# Substitutions in an antibody Fv against a colicin D immunity domain protein

The target was a colicin D immunity protein domain-containing protein from Nocardiaceae.

Target sequence: MTKHQISVEAMLSQYRELIEAFVQEEISADDFETNFIRIFTNDKSQMPGSEFIILENLFFDVGDYVSDPVLRDSPEDLSGEQLRERAAVTYSKLFGLE

Starting Fv, numbered sequentially along each chain: VH: EVQLVESGGGLVQPGGSLRLSCAASGFDLSNRWMSWVRQAPGKGLEWVSVILGLDVTYYADSVKGRFTISRHNSKNTLYLQMNSLRAEDTAVYYCARRRRRLDVWGQGTTVTVSS VL: DIVMTQSPSFLSASVGDRVTITCRASQGDDKKLAWYQQKPGKAPKLLIYAADILQSGVPSRFSGSGSGTEFTLTISSLQPEDFATYYCQQAYHYPDLTFGQGTKLEIK

This is the structural model for those sequences.
Amino acid sequence: MTKHQISVEAMLSQYRELIEAFVQEEISADDFETNFIRIFTNDKSQMPGSEFIILENLFFDVGDYVSDPVLRDSPEDLSGEQLRERAAVTYSKLFGLE
Amino acid sequence: EVQLVESGGGLVQPGGSLRLSCAASGFDLSNRWMSWVRQAPGKGLEWVSVILGLDVTYYADSVKGRFTISRHNSKNTLYLQMNSLRAEDTAVYYCARRRRRLDVWGQGTTVTVSS
Amino acid sequence: DIVMTQSPSFLSASVGDRVTITCRASQGDDKKLAWYQQKPGKAPKLLIYAADILQSGVPSRFSGSGSGTEFTLTISSLQPEDFATYYCQQAYHYPDLTFGQGTKLEIK
Repeated sequence: MTKHQISVEAMLSQYRELIEAFVQEEISADDFETNFIRIFTNDKSQMPGSEFIILENLFFDVGDYVSDPVLRDSPEDLSGEQLRERAAVTYSKLFGLE
Repeated sequence: EVQLVESGGGLVQPGGSLRLSCAASGFDLSNRWMSWVRQAPGKGLEWVSVILGLDVTYYADSVKGRFTISRHNSKNTLYLQMNSLRAEDTAVYYCARRRRRLDVWGQGTTVTVSS
Repeated sequence: DIVMTQSPSFLSASVGDRVTITCRASQGDDKKLAWYQQKPGKAPKLLIYAADILQSGVPSRFSGSGSGTEFTLTISSLQPEDFATYYCQQAYHYPDLTFGQGTKLEIK
């Protein structure tokens, strides 16, 4: 692996278990939101590139997640299940080539 | 019926301080990412600050260390504390909902920094 | 830093005309772009997000297209109420967020 690939894998390793647990329904959308925001916003190993863009897109999907259905006022607001679908796509893009 | 209303603008001398407020109605401010955007007279839009989940905050370089974004969830109100004000901070200040697509805007409040 | 350049900076057109405004980003690789309309003395209003998705309540004569670094806002048949300044906004790389310099649309 190149030095770049090693750095990208170090970045991605911080997210793999969290995203997988959410996709597998082992944690709630509220728990995923809290932990993903914490990891992403404190991540000092972020590397520019396509993998970061994929993580960044999921980060912004978390910003569209609205836990209480009564408070959803836009067609772009995500339910917990819609967020899980977005996380599954993210997981496949980052980790699914095995 | 989603609405944002800014207040607290005014005339202030360079080096002074001002706190802007943004009252939200029709949605819960604590469940949304919120931004401040400003517009100098006759100029374009400039992003100033954002507050995310867990009250994580980011600022444009031009205001870092001088401005602080915050919110008071029980009052459903967003704040911008502006310290060490400079003439180039003169602008209409808007609060807006979200970050990448600002879907709700207030009418703005005017800040004038002049000797 | 991402630089957003709109063209033209000023546009003069007649009611009924088709108008096109272009926004170019110094870098970008997806549809992370929004368009705003601002009338004199008023706050901006979101028109288009994700490059081509129309915000609720925006007339269907507005449309967006593009991806990567080049994006277009189109008004298919200009109406008198469309006289305004238009801004694009892109946030390609967190935490960067910038607006284009604006395109002022005037009626001939």

Nothing was measured in the laboratory, and all structures and effects on binding are computed predictions.

## CDR-H1 and the light-chain loops

The first mutant, heavy-chain R32F with W33V, ranked far lower than the starting design. Arg32 had formed salt bridges with target Asp73 and Asp77 and a hydrogen bond to the Leu71 backbone, while Trp33 had rested against target Phe59, Phe60 and Gly63. The mutant could not be placed reliably on the target, possibly because it gave up both charge pairing and a broad aromatic surface.

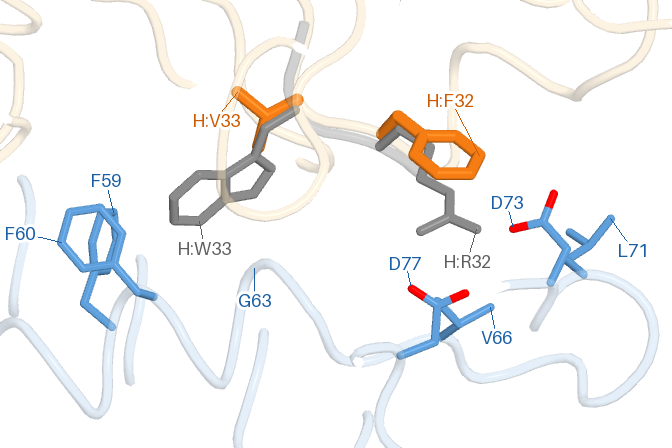
Heavy-chain R32F and W33V near target Phe59, Phe60, Asp73 and Asp77, with old side chains gray, new ones orange and target residues blue. These views use one predicted model apiece and draw its polar contacts as dashes; the text follows the consensus of the predictions, so the two can differ.

Light-chain K32R with Y94F was computed to be favorable and became the current lead. Arg32 kept the lysine's bonds to target Glu56 and Asn57, and also reached the Ile53 backbone and lay against Glu56 and Phe60. Phe94 retained the backbone hydrogen bond to target Glu56 and the contact with Phe59, while its other packing shifted from Phe40 to Glu56 and Phe60. Heavy-chain Arg100 also gained a salt bridge to target Asp64. Either substitution could have supplied the benefit.

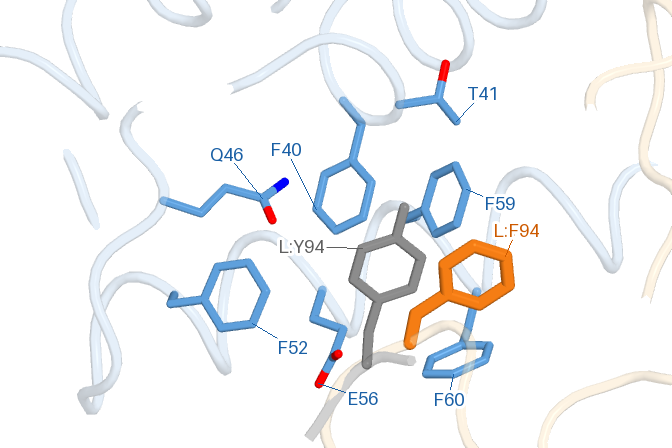
Light-chain Y94F beside target Phe40, Glu56, Phe59 and Phe60.

Light-chain H93R was expected to hurt. His93 had packed against target Phe52 and made a backbone hydrogen bond to Glu56, whereas arginine only grazed Pro48 and Glu56. Heavy-chain salt bridges to target Asp61 and Glu76 also disappeared, and new hydrogen bonds elsewhere apparently did not compensate.

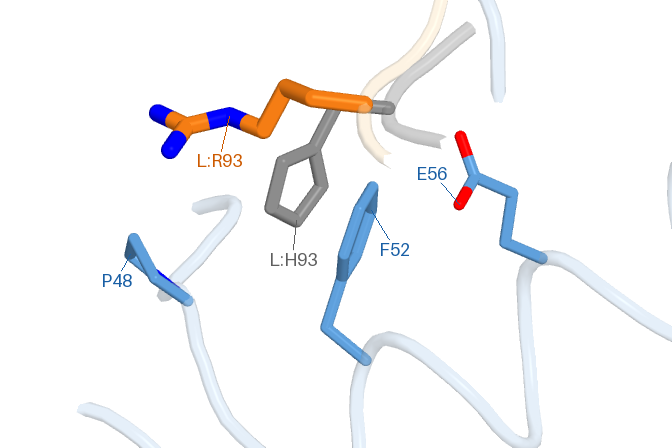
Light-chain H93R with target Pro48, Phe52 and Glu56.

## CDR-H2 and the charged contacts

Combining heavy-chain V56H with light-chain D29I was computed to be strongly unfavorable. Val56 had sat against target Thr41, and Asp29 had only brushed target Ile53. No dependable model of the complex emerged, so the cause remained unclear.

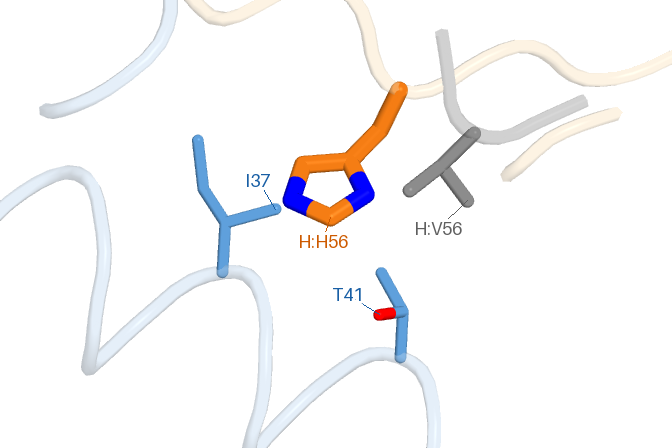
Heavy-chain V56H near target Ile37 and Thr41.

Heavy-chain V56L with R101L ranked lower than the current lead. Leu56 preserved the contact with target Thr41, but Leu101 could not replace the arginine's salt bridge to target Glu76. Leaving that carboxylate without this polar partner seemed the likelier cause.

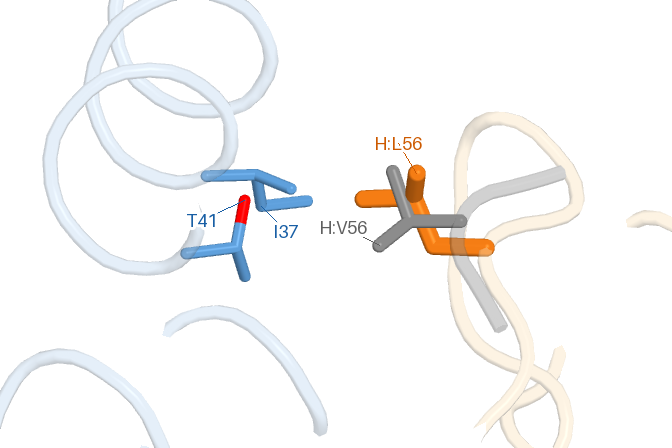
Heavy-chain V56L near target Ile37 and Thr41.

Heavy-chain R97W with light-chain R32M was expected to hurt badly. The substitutions removed the Arg97 salt bridge to target Asp73 and the polar bonds from Arg32 to target Ile53, Glu56 and Asn57. The mutant's placement was uncertain, but hydrophobic side chains plausibly suited these acidic sites poorly.

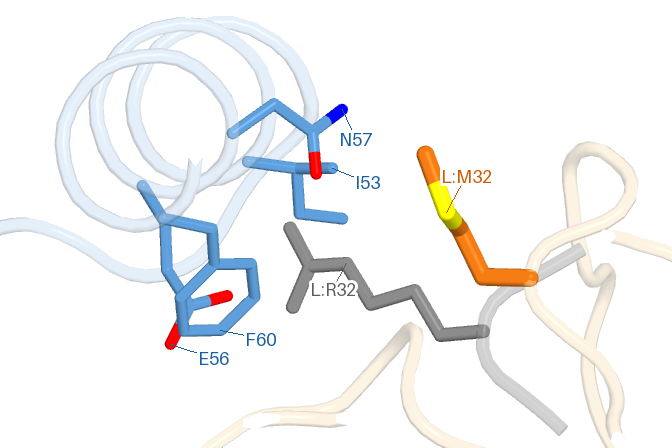
Light-chain R32M among target Ile53, Glu56, Asn57 and Phe60.

The mutant carrying heavy-chain R32W and L54H ranked far lower. Trp32 lay against target Ser74 in place of the arginine's bonds to Leu71, Asp73 and Asp77, and His54 kept the leucine's contact with target Thr34 but not Ile37. Heavy-chain Arg97 also lost its salt bridge to target Asp73, suggesting wider disruption around this acidic loop.

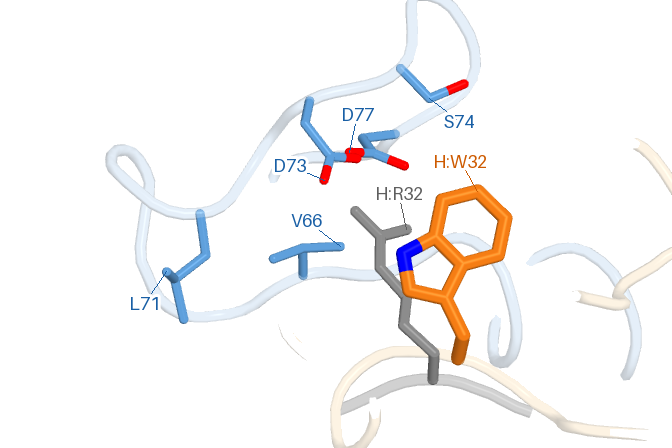
Heavy-chain R32W beside target Leu71, Asp73, Ser74 and Asp77.

Heavy-chain R32K with Y58W was computed to be highly unfavorable. Lys32 still paired with target Asp77 but no longer bonded to Asp73 or Leu71. Trp58 added packing against target Phe59 while losing the tyrosine's hydrogen bond to the Thr41 backbone. Lysine's amine probably could not span the partners of a guanidinium group, although either substitution may have contributed.

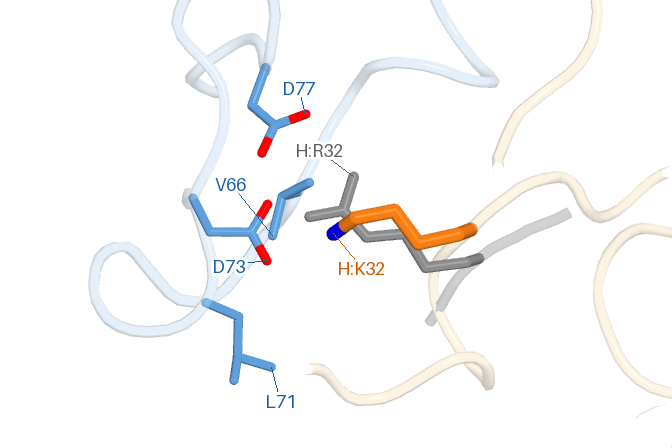
Heavy-chain R32K beside target Leu71, Asp73 and Asp77.

Heavy-chain G53K with light-chain H93R ranked higher, and both were carried forward. Where glycine had scarcely reached target Ile37, Lys53 formed a salt bridge with Glu33 and hydrogen bonds to the Val62 and Tyr65 backbones. Arg93 kept the contact with target Phe52 but lost the backbone bond to Glu56. Because H93R alone had ranked lower on the same background, the gain most likely came from the lysine.

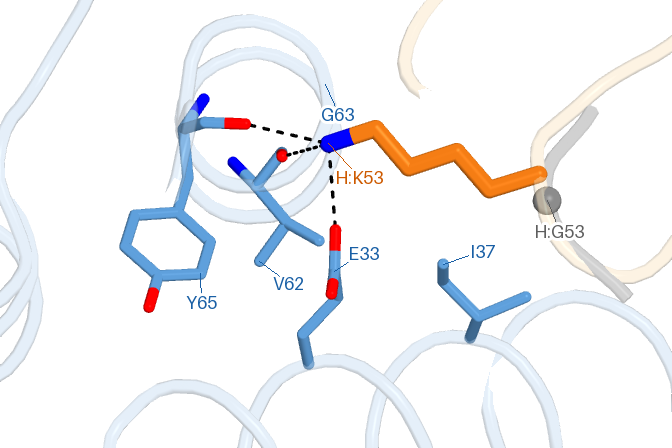
Heavy-chain G53K with target Glu33, Ile37, Val62 and Tyr65.

On its own, heavy-chain K53I was expected to hurt severely. Isoleucine packed against target Glu33 and Ile37 but could form neither the salt bridge nor the hydrogen bonds. The site therefore appeared to reward lysine's charged tip more than simple filling of space.

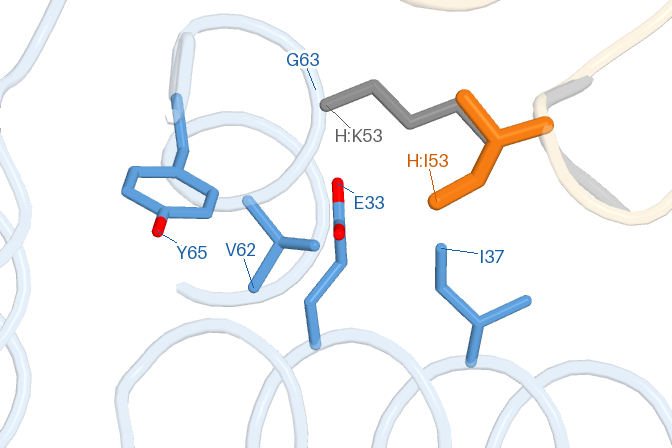
Heavy-chain K53I with target Glu33, Ile37, Val62 and Tyr65.

## CDR-H3, CDR-L3 and the interface rim

Heavy-chain R32K with light-chain F94I ranked lower. Lys32 made only marginal contact with target Asp73 and Asp77, where arginine had formed salt bridges. Ile94 retained the backbone hydrogen bond and the contacts with target Phe59 and Phe60, but no longer packed against Glu56. The two effects could not be separated.

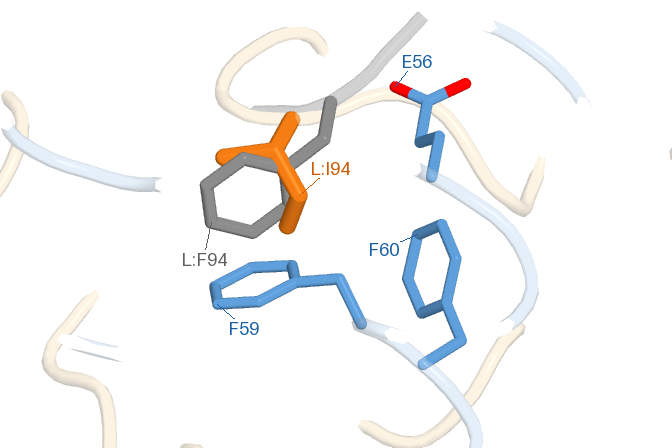
Light-chain F94I near target Glu56, Phe59 and Phe60.

The single substitution heavy-chain R101H was computed to be favorable and entered the current lead. A hydrogen bond to target Glu76 replaced the salt bridge, so histidine kept a polar contact that leucine had lacked. Light-chain Tyr92 regained packing against target Ile53, although heavy-chain Asp103 now lay near the like charge of target Glu76. These contacts did not clearly explain the gain.

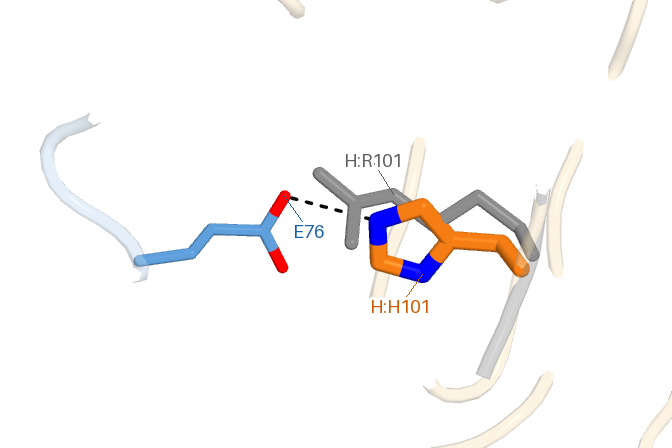
Heavy-chain R101H beside target Glu76.

Light-chain D29N with Y92S ranked about level with the current lead and was not kept. Asn29 lost the aspartate's faint contacts, and Ser92 gave up the tyrosine's packing against target Ile53. Light-chain Asp30 picked up contacts with target Ile53 and Asn57, perhaps offsetting the loss.

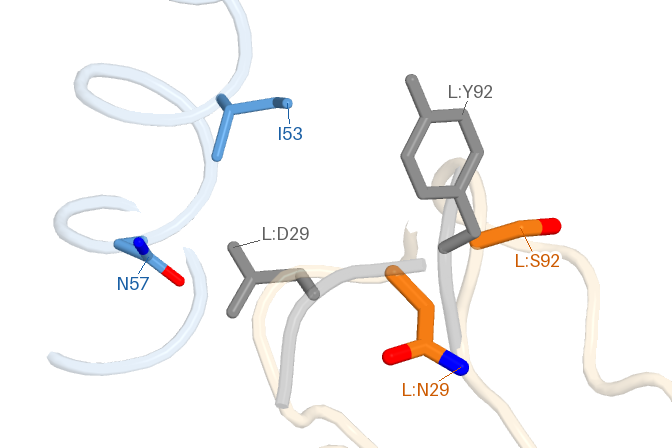
Light-chain D29N and Y92S near target Ile53 and Asn57.

Heavy-chain L102F with light-chain Y92F was expected to make little difference, and the current lead stood. Neither side chain at position 102 engaged the target consistently, and Phe92 lost the contact with target Ile53, again suggesting that it was dispensable.

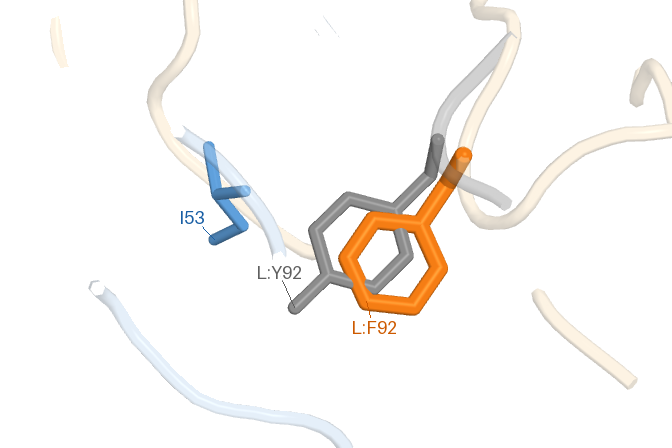
Light-chain Y92F near target Ile53.

Heavy-chain F27D was computed to be roughly neutral and was not adopted. Phe27 had only skimmed target Asp73, and aspartate put a like charge beside it. Any repulsion may have been weak, or balanced by a new hydrogen bond from light-chain Asp30 to target Asn57.

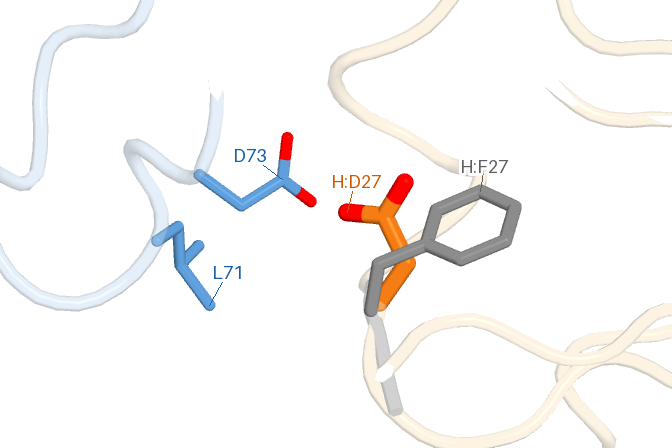
Heavy-chain F27D near target Leu71 and Asp73.

## The whole interface

The best design carried heavy-chain G53K and R101H with light-chain K32R, H93R and Y94F. It ranked far higher than the starting Fv, and its interface was predicted with confidence.

Final Fv: VH: EVQLVESGGGLVQPGGSLRLSCAASGFDLSNRWMSWVRQAPGKGLEWVSVILKLDVTYYADSVKGRFTISRHNSKNTLYLQMNSLRAEDTAVYYCARRRRHLDVWGQGTTVTVSS VL: DIVMTQSPSFLSASVGDRVTITCRASQGDDKRLAWYQQKPGKAPKLLIYAADILQSGVPSRFSGSGSGTEFTLTISSLQPEDFATYYCQQAYRFPDLTFGQGTKLEIK

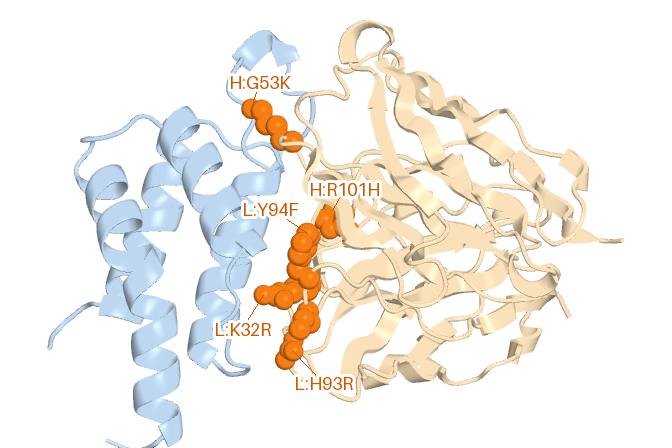
The final complex, with the target pale blue, the binder pale orange and side chains that differ from the start as orange spheres.

The predictions favored basic side chains facing the target's acidic residues: heavy-chain Arg32 and Arg97 at the Asp73 to Asp77 loop, heavy-chain Lys53 at Glu33, and light-chain Arg32 at Glu56. Heavy-chain Arg99 and Arg100, never varied, added salt bridges to target Asp61, Asp64, Glu76 and Asp77. Aromatic heavy-chain Trp33 and light-chain Phe94 covered target Phe59 and Phe60, while aliphatic heavy-chain Leu54 and Val56 met target Thr34, Ile37 and Thr41.

The most direct evidence supported lysine at heavy-chain position 53 and histidine at 101, where a hydrogen bond sufficed; most other preferences rested on paired substitutions. Heavy-chain positions 27 and 102 and light-chain position 92 appeared tolerant. The predictions argued against replacing salt-bridging residues with hydrophobic ones, putting histidine at the aliphatic CDR-H2 contacts, or exchanging heavy-chain Arg32 even for lysine.